Nanobody variants against small ribosomal subunit protein bS6

Our target was small ribosomal subunit protein bS6, with this sequence: MFPKNYETVFILTPVLSDAQMKDAVDKFRKVLTDNGAELIHEESMGLRKLAYTIQHKNTGYYQLFEFKAPGTIVEKLNTEYLRDERVIRHLTTALDKHAVEYNERKRKGLVGKKKQQTENAGEAK

Here is the starting nanobody, numbered sequentially rather than by an antibody scheme: EVQLVESGGGLVQPGGSLTLSCAASGFAVSKSTMAWYRQAPGKKRELVAGIFSGGIITYDDSVKGRFTISRDNAKNSVYLQMNSLRAEDTAVYYCARFPTKDDDDETDVWGQGTLVTVSS

The predicted pose of the binder on its target:
Amino acid sequence: MFPKNYETVFILTPVLSDAQMKDAVDKFRKVLTDNGAELIHEESMGLRKLAYTIQHKNTGYYQLFEFKAPGTIVEKLNTEYLRDERVIRHLTTALDKHAVEYNERKRKGLVGKKKQQTENAGEAK
Amino acid sequence: EVQLVESGGGLVQPGGSLTLSCAASGFAVSKSTMAWYRQAPGKKRELVAGIFSGGIITYDDSVKGRFTISRDNAKNSVYLQMNSLRAEDTAVYYCARFPTKDDDDETDVWGQGTLVTVSS
Repeated sequence: MFPKNYETVFILTPVLSDAQMKDAVDKFRKVLTDNGAELIHEESMGLRKLAYTIQHKNTGYYQLFEFKAPGTIVEKLNTEYLRDERVIRHLTTALDKHAVEYNERKRKGLVGKKKQQTENAGEAK
Repeated sequence: EVQLVESGGGLVQPGGSLTLSCAASGFAVSKSTMAWYRQAPGKKRELVAGIFSGGIITYDDSVKGRFTISRDNAKNSVYLQMNSLRAEDTAVYYCARFPTKDDDDETDVWGQGTLVTVSS
């Protein structure tokens, strides 16, 4: 019932025009927003080679969404990924509060600074 | 033994036409995502056209309306019909197969390329 924080990453085939790539990203953003997700962050990681030295490299467009939603949205999202021929791979992961705080600090450029952690450490659990 | 062999490149005048062919072996083009890429000297390799196993077709904007990708499943081949050629279409053209979903860590496969030169 109550929402959780998630991170979803998907890889689109490189066999897409720029317009088709944008359409695919927009589709999955809309799946999230139409089903009550609060989008926290999104990031296009572009055309990427994984950091392997092995020939098993997936050339593709990597997209990330971080969002807050009830867990029922994850099944909807996964169904839409599986239907879409443009999506090669996907992974959705639940984020704990430490990961959420770290991601927020990272986006604010505060990684390695104590201000945010000091305020958080002052909260009793 | 997955192989892709391109053919049909050559020298052509601006406004002319060429048909490139890509013969595949070791897999079925009908069950694959196939594409044509090109690389001009000093430039990055770029997508020209693609055809998915389900038949969806993609074109780069620079070739849309001039180039047509097709496949012949009986000949296990993919084609690129290039019309209204321009000097900026000069490049080495590569045929490629890309992994689809549920391909268990298959890698992309590339042919050796065929040169297309568009010159007066």

Every structure and outcome that follows was predicted by computation, and none was measured in an experiment.

We begin with D105N, in the nanobody's CDR3, which scored about level with the starting design. The backbone of D105 had made a hydrogen bond to the target's H56, whereas asparagine only grazed that histidine. Apparently neither the bond nor the negative charge counted for much, and the starting design remained the current lead.

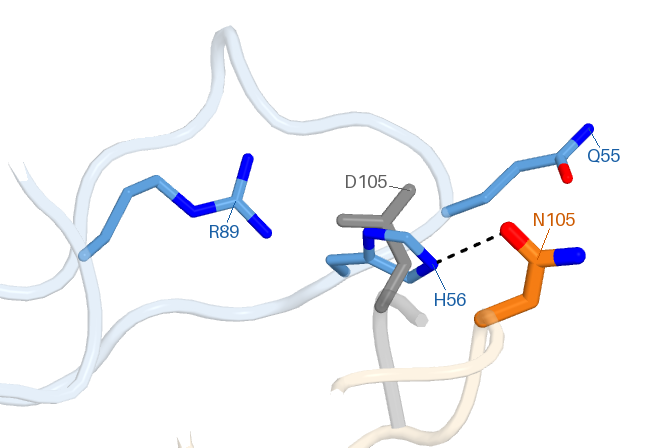
D105N is shown with the old side chain in gray, the new one in orange, and target residues Q55, H56 and R89 in blue. Here and below, any dashes link polar atoms that lie close in one sampled model; some don't hold up in repeat predictions, and the text doesn't count them.

Round two, G54K in CDR2, also left the score about where it was. The glycine had only brushed the target's E85, and the lysine lay against it. You might expect opposite charges to help, but the added contact brought no clear benefit, so glycine stayed.

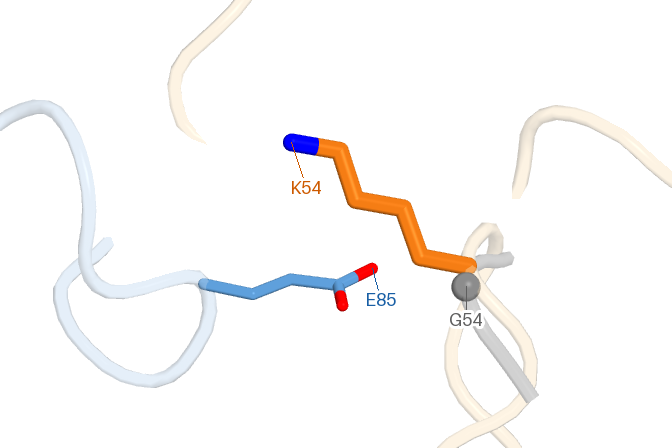
G54K is shown beside the target's E85.

In round three, T107S in CDR3 scored on a par with the current lead. Threonine had rested against the target's H56, while serine, a methyl group smaller, made no lasting contact with the target. Once again a contact with H56 loosened at little cost. The mutation was not kept.

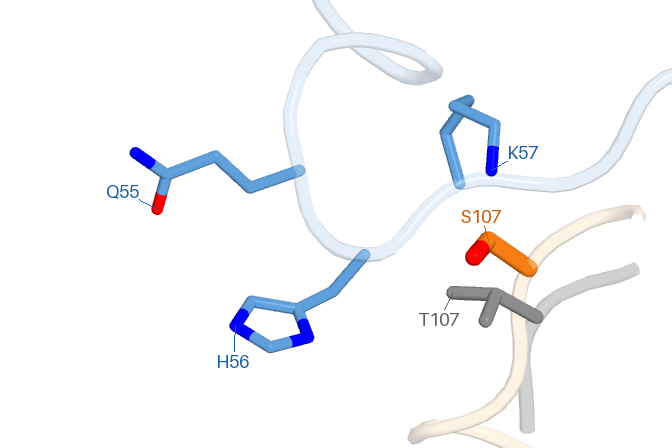
T107S is shown with target residues Q55, H56 and K57.

Round four changed the next residue, with D108I, and scored above the current lead. The aspartate had been just within reach of the target's K57 and T59, and the isoleucine had no steady partner at all, so its own contacts don't explain the gain. Look elsewhere on the binder, though. I56 now leaned on the target's R86, the backbone of I57 hydrogen-bonded to the target's Q20, and E106 formed a salt bridge with the target's R89. Perhaps exchanging a charge for a branched hydrophobic side chain let the nanobody settle differently. The D108I variant became the current lead.

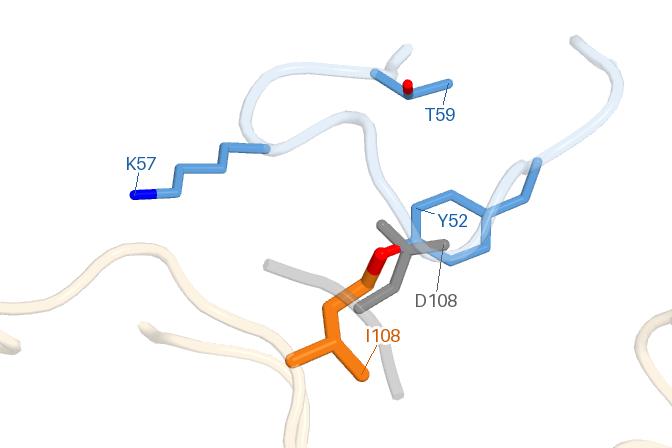
D108I is shown with target residues Y52, K57 and T59.

Next came F98T, also in CDR3, which scored below the current lead. Phenylalanine had sat against the target's P14 and V15, and threonine still reached both, but the surroundings shifted. The binder's Y37 gained a hydrogen bond to the backbone of the target's P14, its L47 met the target's L16, and its D103 backbone bonded to the target's R89. Meanwhile, the new contacts of I56 and I57 disappeared, and the binder's F52 parted from L16. The large ring may have held the nanobody in a position that suited CDR2. F98 stayed.

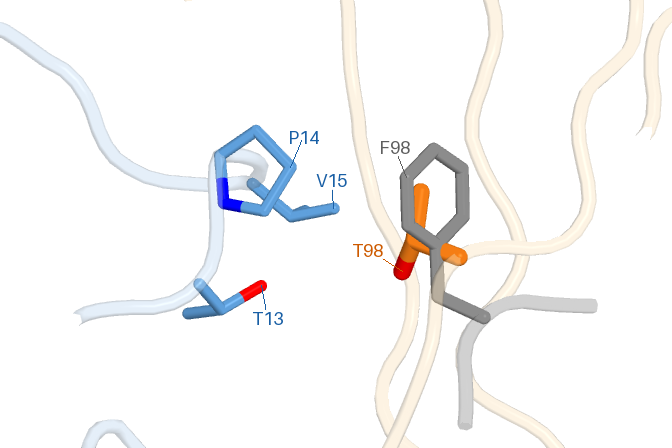
F98T is shown with target residues T13, P14 and V15.

With K101V, round six scored far below the current lead. This CDR3 lysine had lain against the target's L82 and I88 and hydrogen-bonded to the backbone of D84 and V87. Think of what lysine offers: a long, greasy stem, and a tip that can donate hydrogen bonds to backbone carbonyls. Valine has neither the reach nor the tip, which probably explains why the variant could not be placed reliably on the target. The lysine was retained.

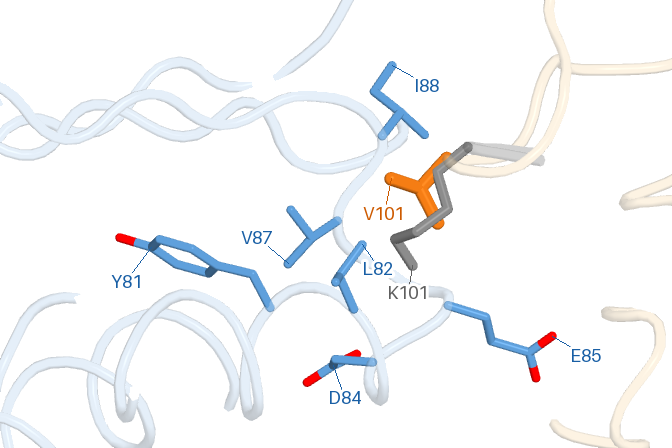
K101V is shown among target residues Y81, L82, D84, E85, V87 and I88.

Round seven took us to CDR1, where A35L scored far below the current lead. Alanine's methyl group had touched the target's V15. With leucine, the prediction gave no trustworthy arrangement of the two proteins, so there were no new contacts to inspect. Leucine is chemically a good partner for valine, and the likelier trouble was a lack of room. The mutation was dropped.

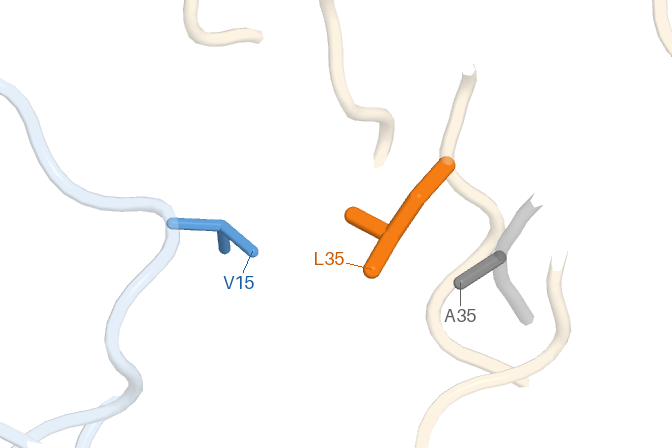
A35L is shown beside the target's V15.

In round eight, G54N scored far below the current lead. By this stage the backbone of G54 was hydrogen-bonded to the target's E85, and with asparagine the placement of the whole binder became uncertain. It is tempting to say that only glycine fitted here, but remember that lysine was tolerated in the starting design. The cause could have been asparagine itself, or a loop that sat differently after D108I; the contacts don't settle it. Glycine was kept.

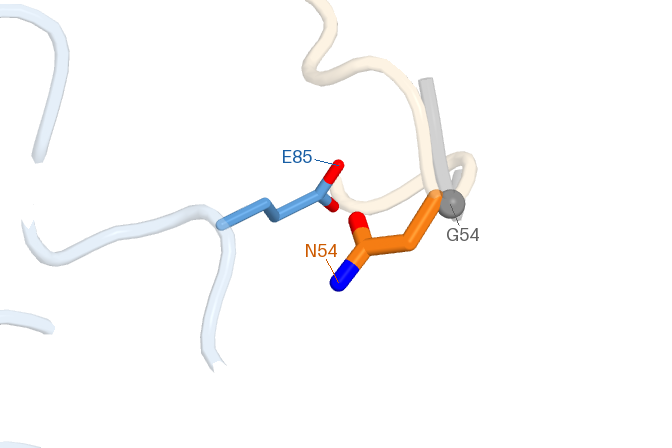
G54N is laid onto the earlier design's pose, beside the target's E85.

F98L, in round nine, scored far below the current lead and was set aside. The ring's contacts with the target's P14 and V15 gave way to a complex too uncertain to interpret. Notice that leucine fared worse than the smaller, more polar threonine, an order the contacts leave unexplained. Hydrophobicity alone was evidently not enough, and both results suggest a preference for the broad, flat shape of phenylalanine.

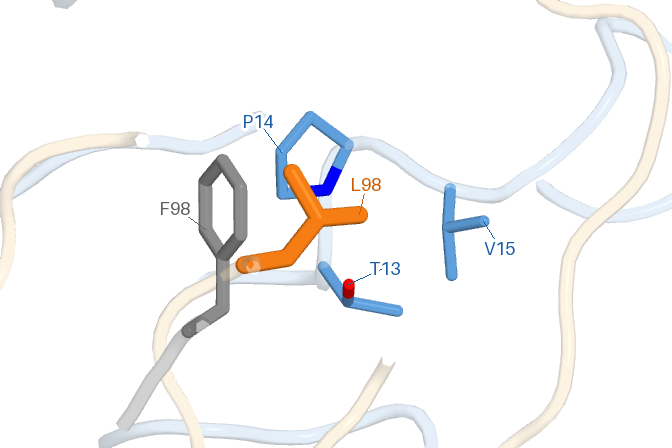
F98L is shown with target residues T13, P14 and V15.

Round ten made the CDR2 mutation G50V, and it scored far below the current lead. Glycine had been in faint contact with the target's V15, and the valine variant found no convincing way to dock. A branched side chain may have crowded V15 or disturbed the binder's own structure. G50 stayed in place.

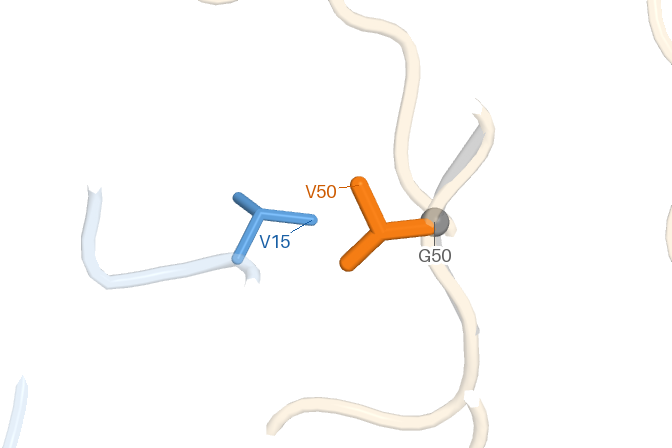
G50V is laid onto the earlier design's pose, next to the target's V15.

Then came A35I, which scored far below the current lead. Where alanine had nestled against the target's V15, isoleucine left no dependable model of the complex. Two larger hydrophobic residues, branched in different places, had now given the same outcome, which strengthened the inference that size was the problem. Alanine was retained.

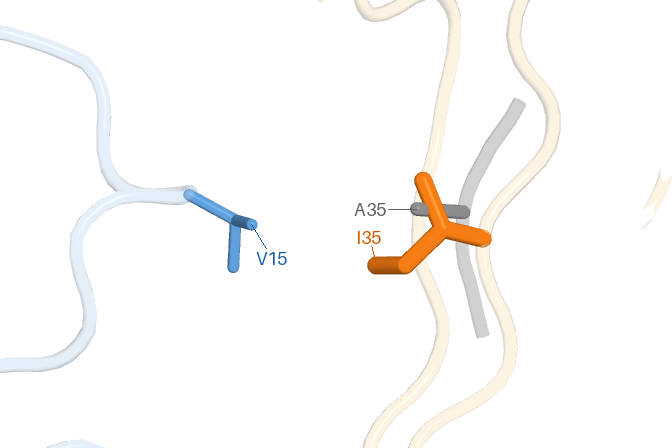
A35I is shown beside the target's V15.

In round twelve, S53P in CDR2 scored above the current lead. Serine's backbone had hydrogen-bonded to the target's E85, which proline only skimmed. The binder's E106 gained contact with the target's H56, while its F52 lost contact with the target's R86. Those exchanges hardly account for an improvement. Proline restricts the backbone, so one possibility is that it steadied a useful shape of the loop. S53P joined D108I in the current lead.

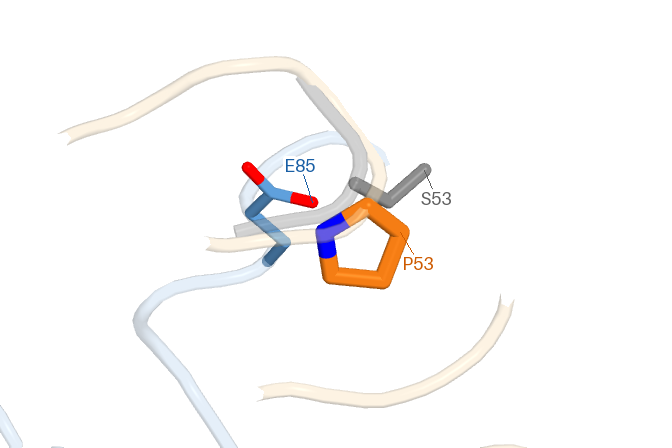
S53P is shown beside the target's E85.

Round thirteen changed its neighbor, with F52L, and scored above the current lead. Phenylalanine had contacted the target's T13, V15, L16 and E85. Leucine kept V15 and E85, gave up T13 and L16, and picked up R86. Nearby, the binder's T58 moved its hydrogen bond from the backbone of the target's V15 to that of S17, and lost its close packing with S17 and Q20. The binder's I108 now rested on the target's T59. A smaller residue that was still hydrophobic may have let CDR2 seat more comfortably. F52L was carried forward with the other two mutations.

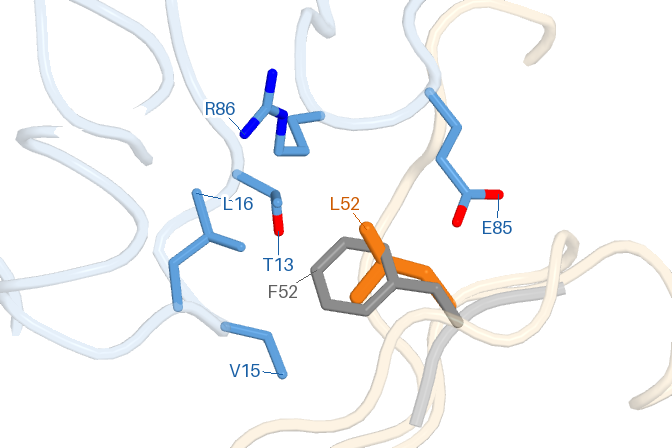
F52L is shown with target residues T13, V15, L16, E85 and R86.

At the same position, L52Y in round fourteen scored far below the current lead. Tyrosine kept leucine's partners, added the target's T13 and L16, and even hydrogen-bonded to the backbone of V15. But the binder's I56 came away from the target's E85 and R86, and its T58 from L16. The bulkier side chain seems to have made its contacts at its neighbors' expense, which is a good reason to judge a mutation across the whole interface. Leucine stayed.

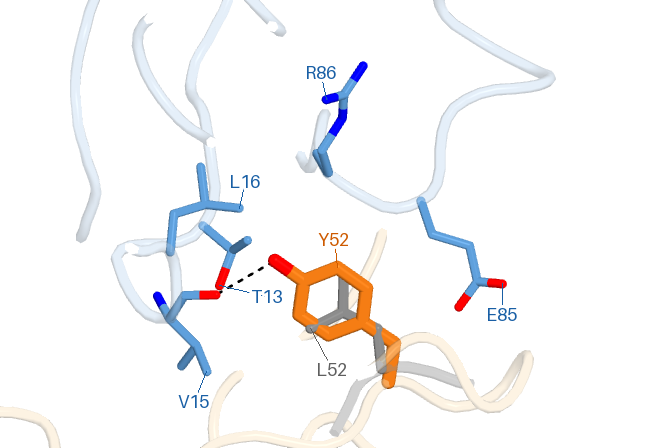
L52Y is shown with target residues T13, V15, L16, E85 and R86.

Round fifteen, L52N, scored far below the current lead as well. Leucine had fitted against the target's V15, E85 and R86, whereas asparagine, similar in size but polar, yielded no credible bound arrangement and was discarded. Taken together, the variants suggest that position 52 favored a wholly nonpolar side chain, preferably of moderate size.

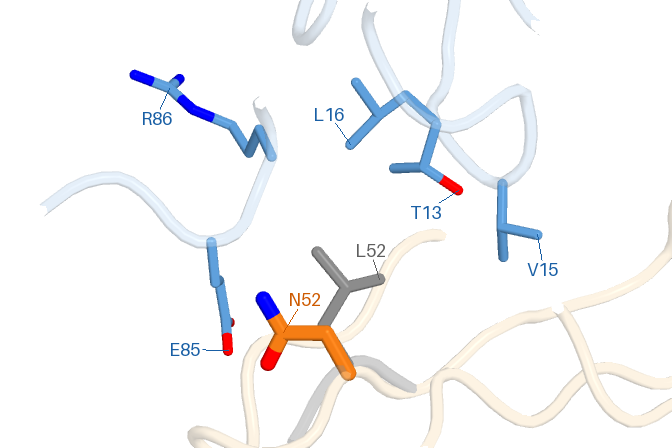
L52N is laid onto the earlier design's pose, with target residues T13, V15, L16, E85 and R86.

In round sixteen, I51V in CDR2 scored about even with the current lead. Both side chains had only glancing contact with the target's V15, which may be why trimming one carbon mattered little. The binder's I108 lost its contact with the target's T59 at no evident cost. The current lead was unchanged.

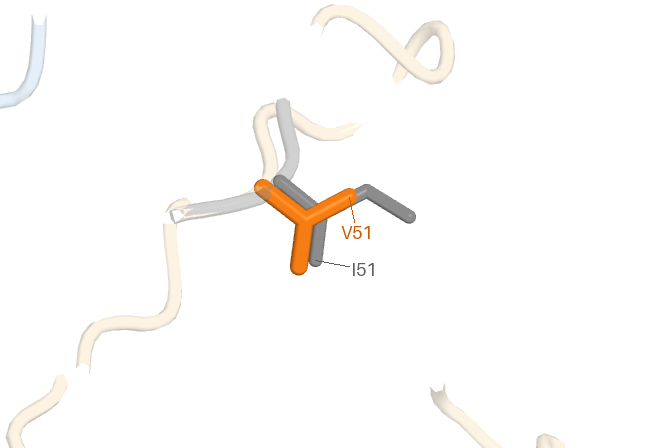
I51V is shown with no target residue near enough to be drawn.

Y59F, in round seventeen, scored much the same as the current lead. Tyrosine and phenylalanine alike scarcely reached the target's S17 from this CDR2 position, so the hydroxyl appeared to add little to the interface. The mutation was not adopted.

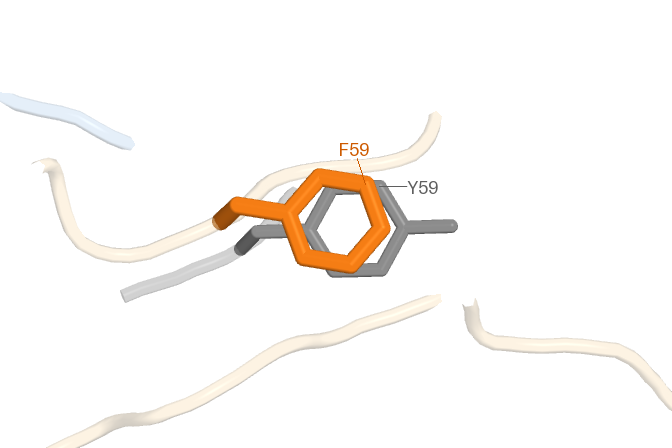
Y59F is shown without target residues, as none lies close enough.

The best design overall therefore carried F52L, S53P and D108I. It scored far above the start, and its interface was predicted with moderate confidence.

Here is its sequence: EVQLVESGGGLVQPGGSLTLSCAASGFAVSKSTMAWYRQAPGKKRELVAGILPGGIITYDDSVKGRFTISRDNAKNSVYLQMNSLRAEDTAVYYCARFPTKDDDDETIVWGQGTLVTVSS

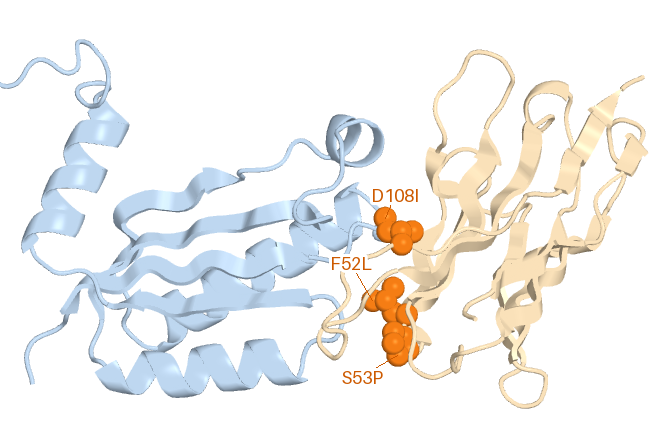
The whole final complex is shown with the target in pale blue, the binder in pale orange, and the side chains that differ from the start as orange spheres.

So what did this target want from a binder? The predictions favored a close hydrophobic fit around the target's V15, supplied by the binder's T33, A35, L47, L52, T58 and F98. Within that patch they preferred a small alanine at 35, leucine at 52 and the aromatic ring at 98, with glycine close by at 50. They also favored a long lysine at 101, which in the best design lay along the target's L82 and I88 and hydrogen-bonded to the backbone of Y81, L82, D84 and V87.

CDR2 supported that fit, with G54 and I56 meeting the target's E85 and R86 region, and I57 and T58 hydrogen-bonding to its Q20. Proline at 53 and isoleucine at 108 were favored too, probably through indirect effects, while conservative changes at binder positions 51, 59, 105 and 107 made little difference. What the predictions argued against was added bulk at 35 or 50, tyrosine or asparagine at 52, asparagine at 54, and giving up either the ring at 98 or the lysine at 101.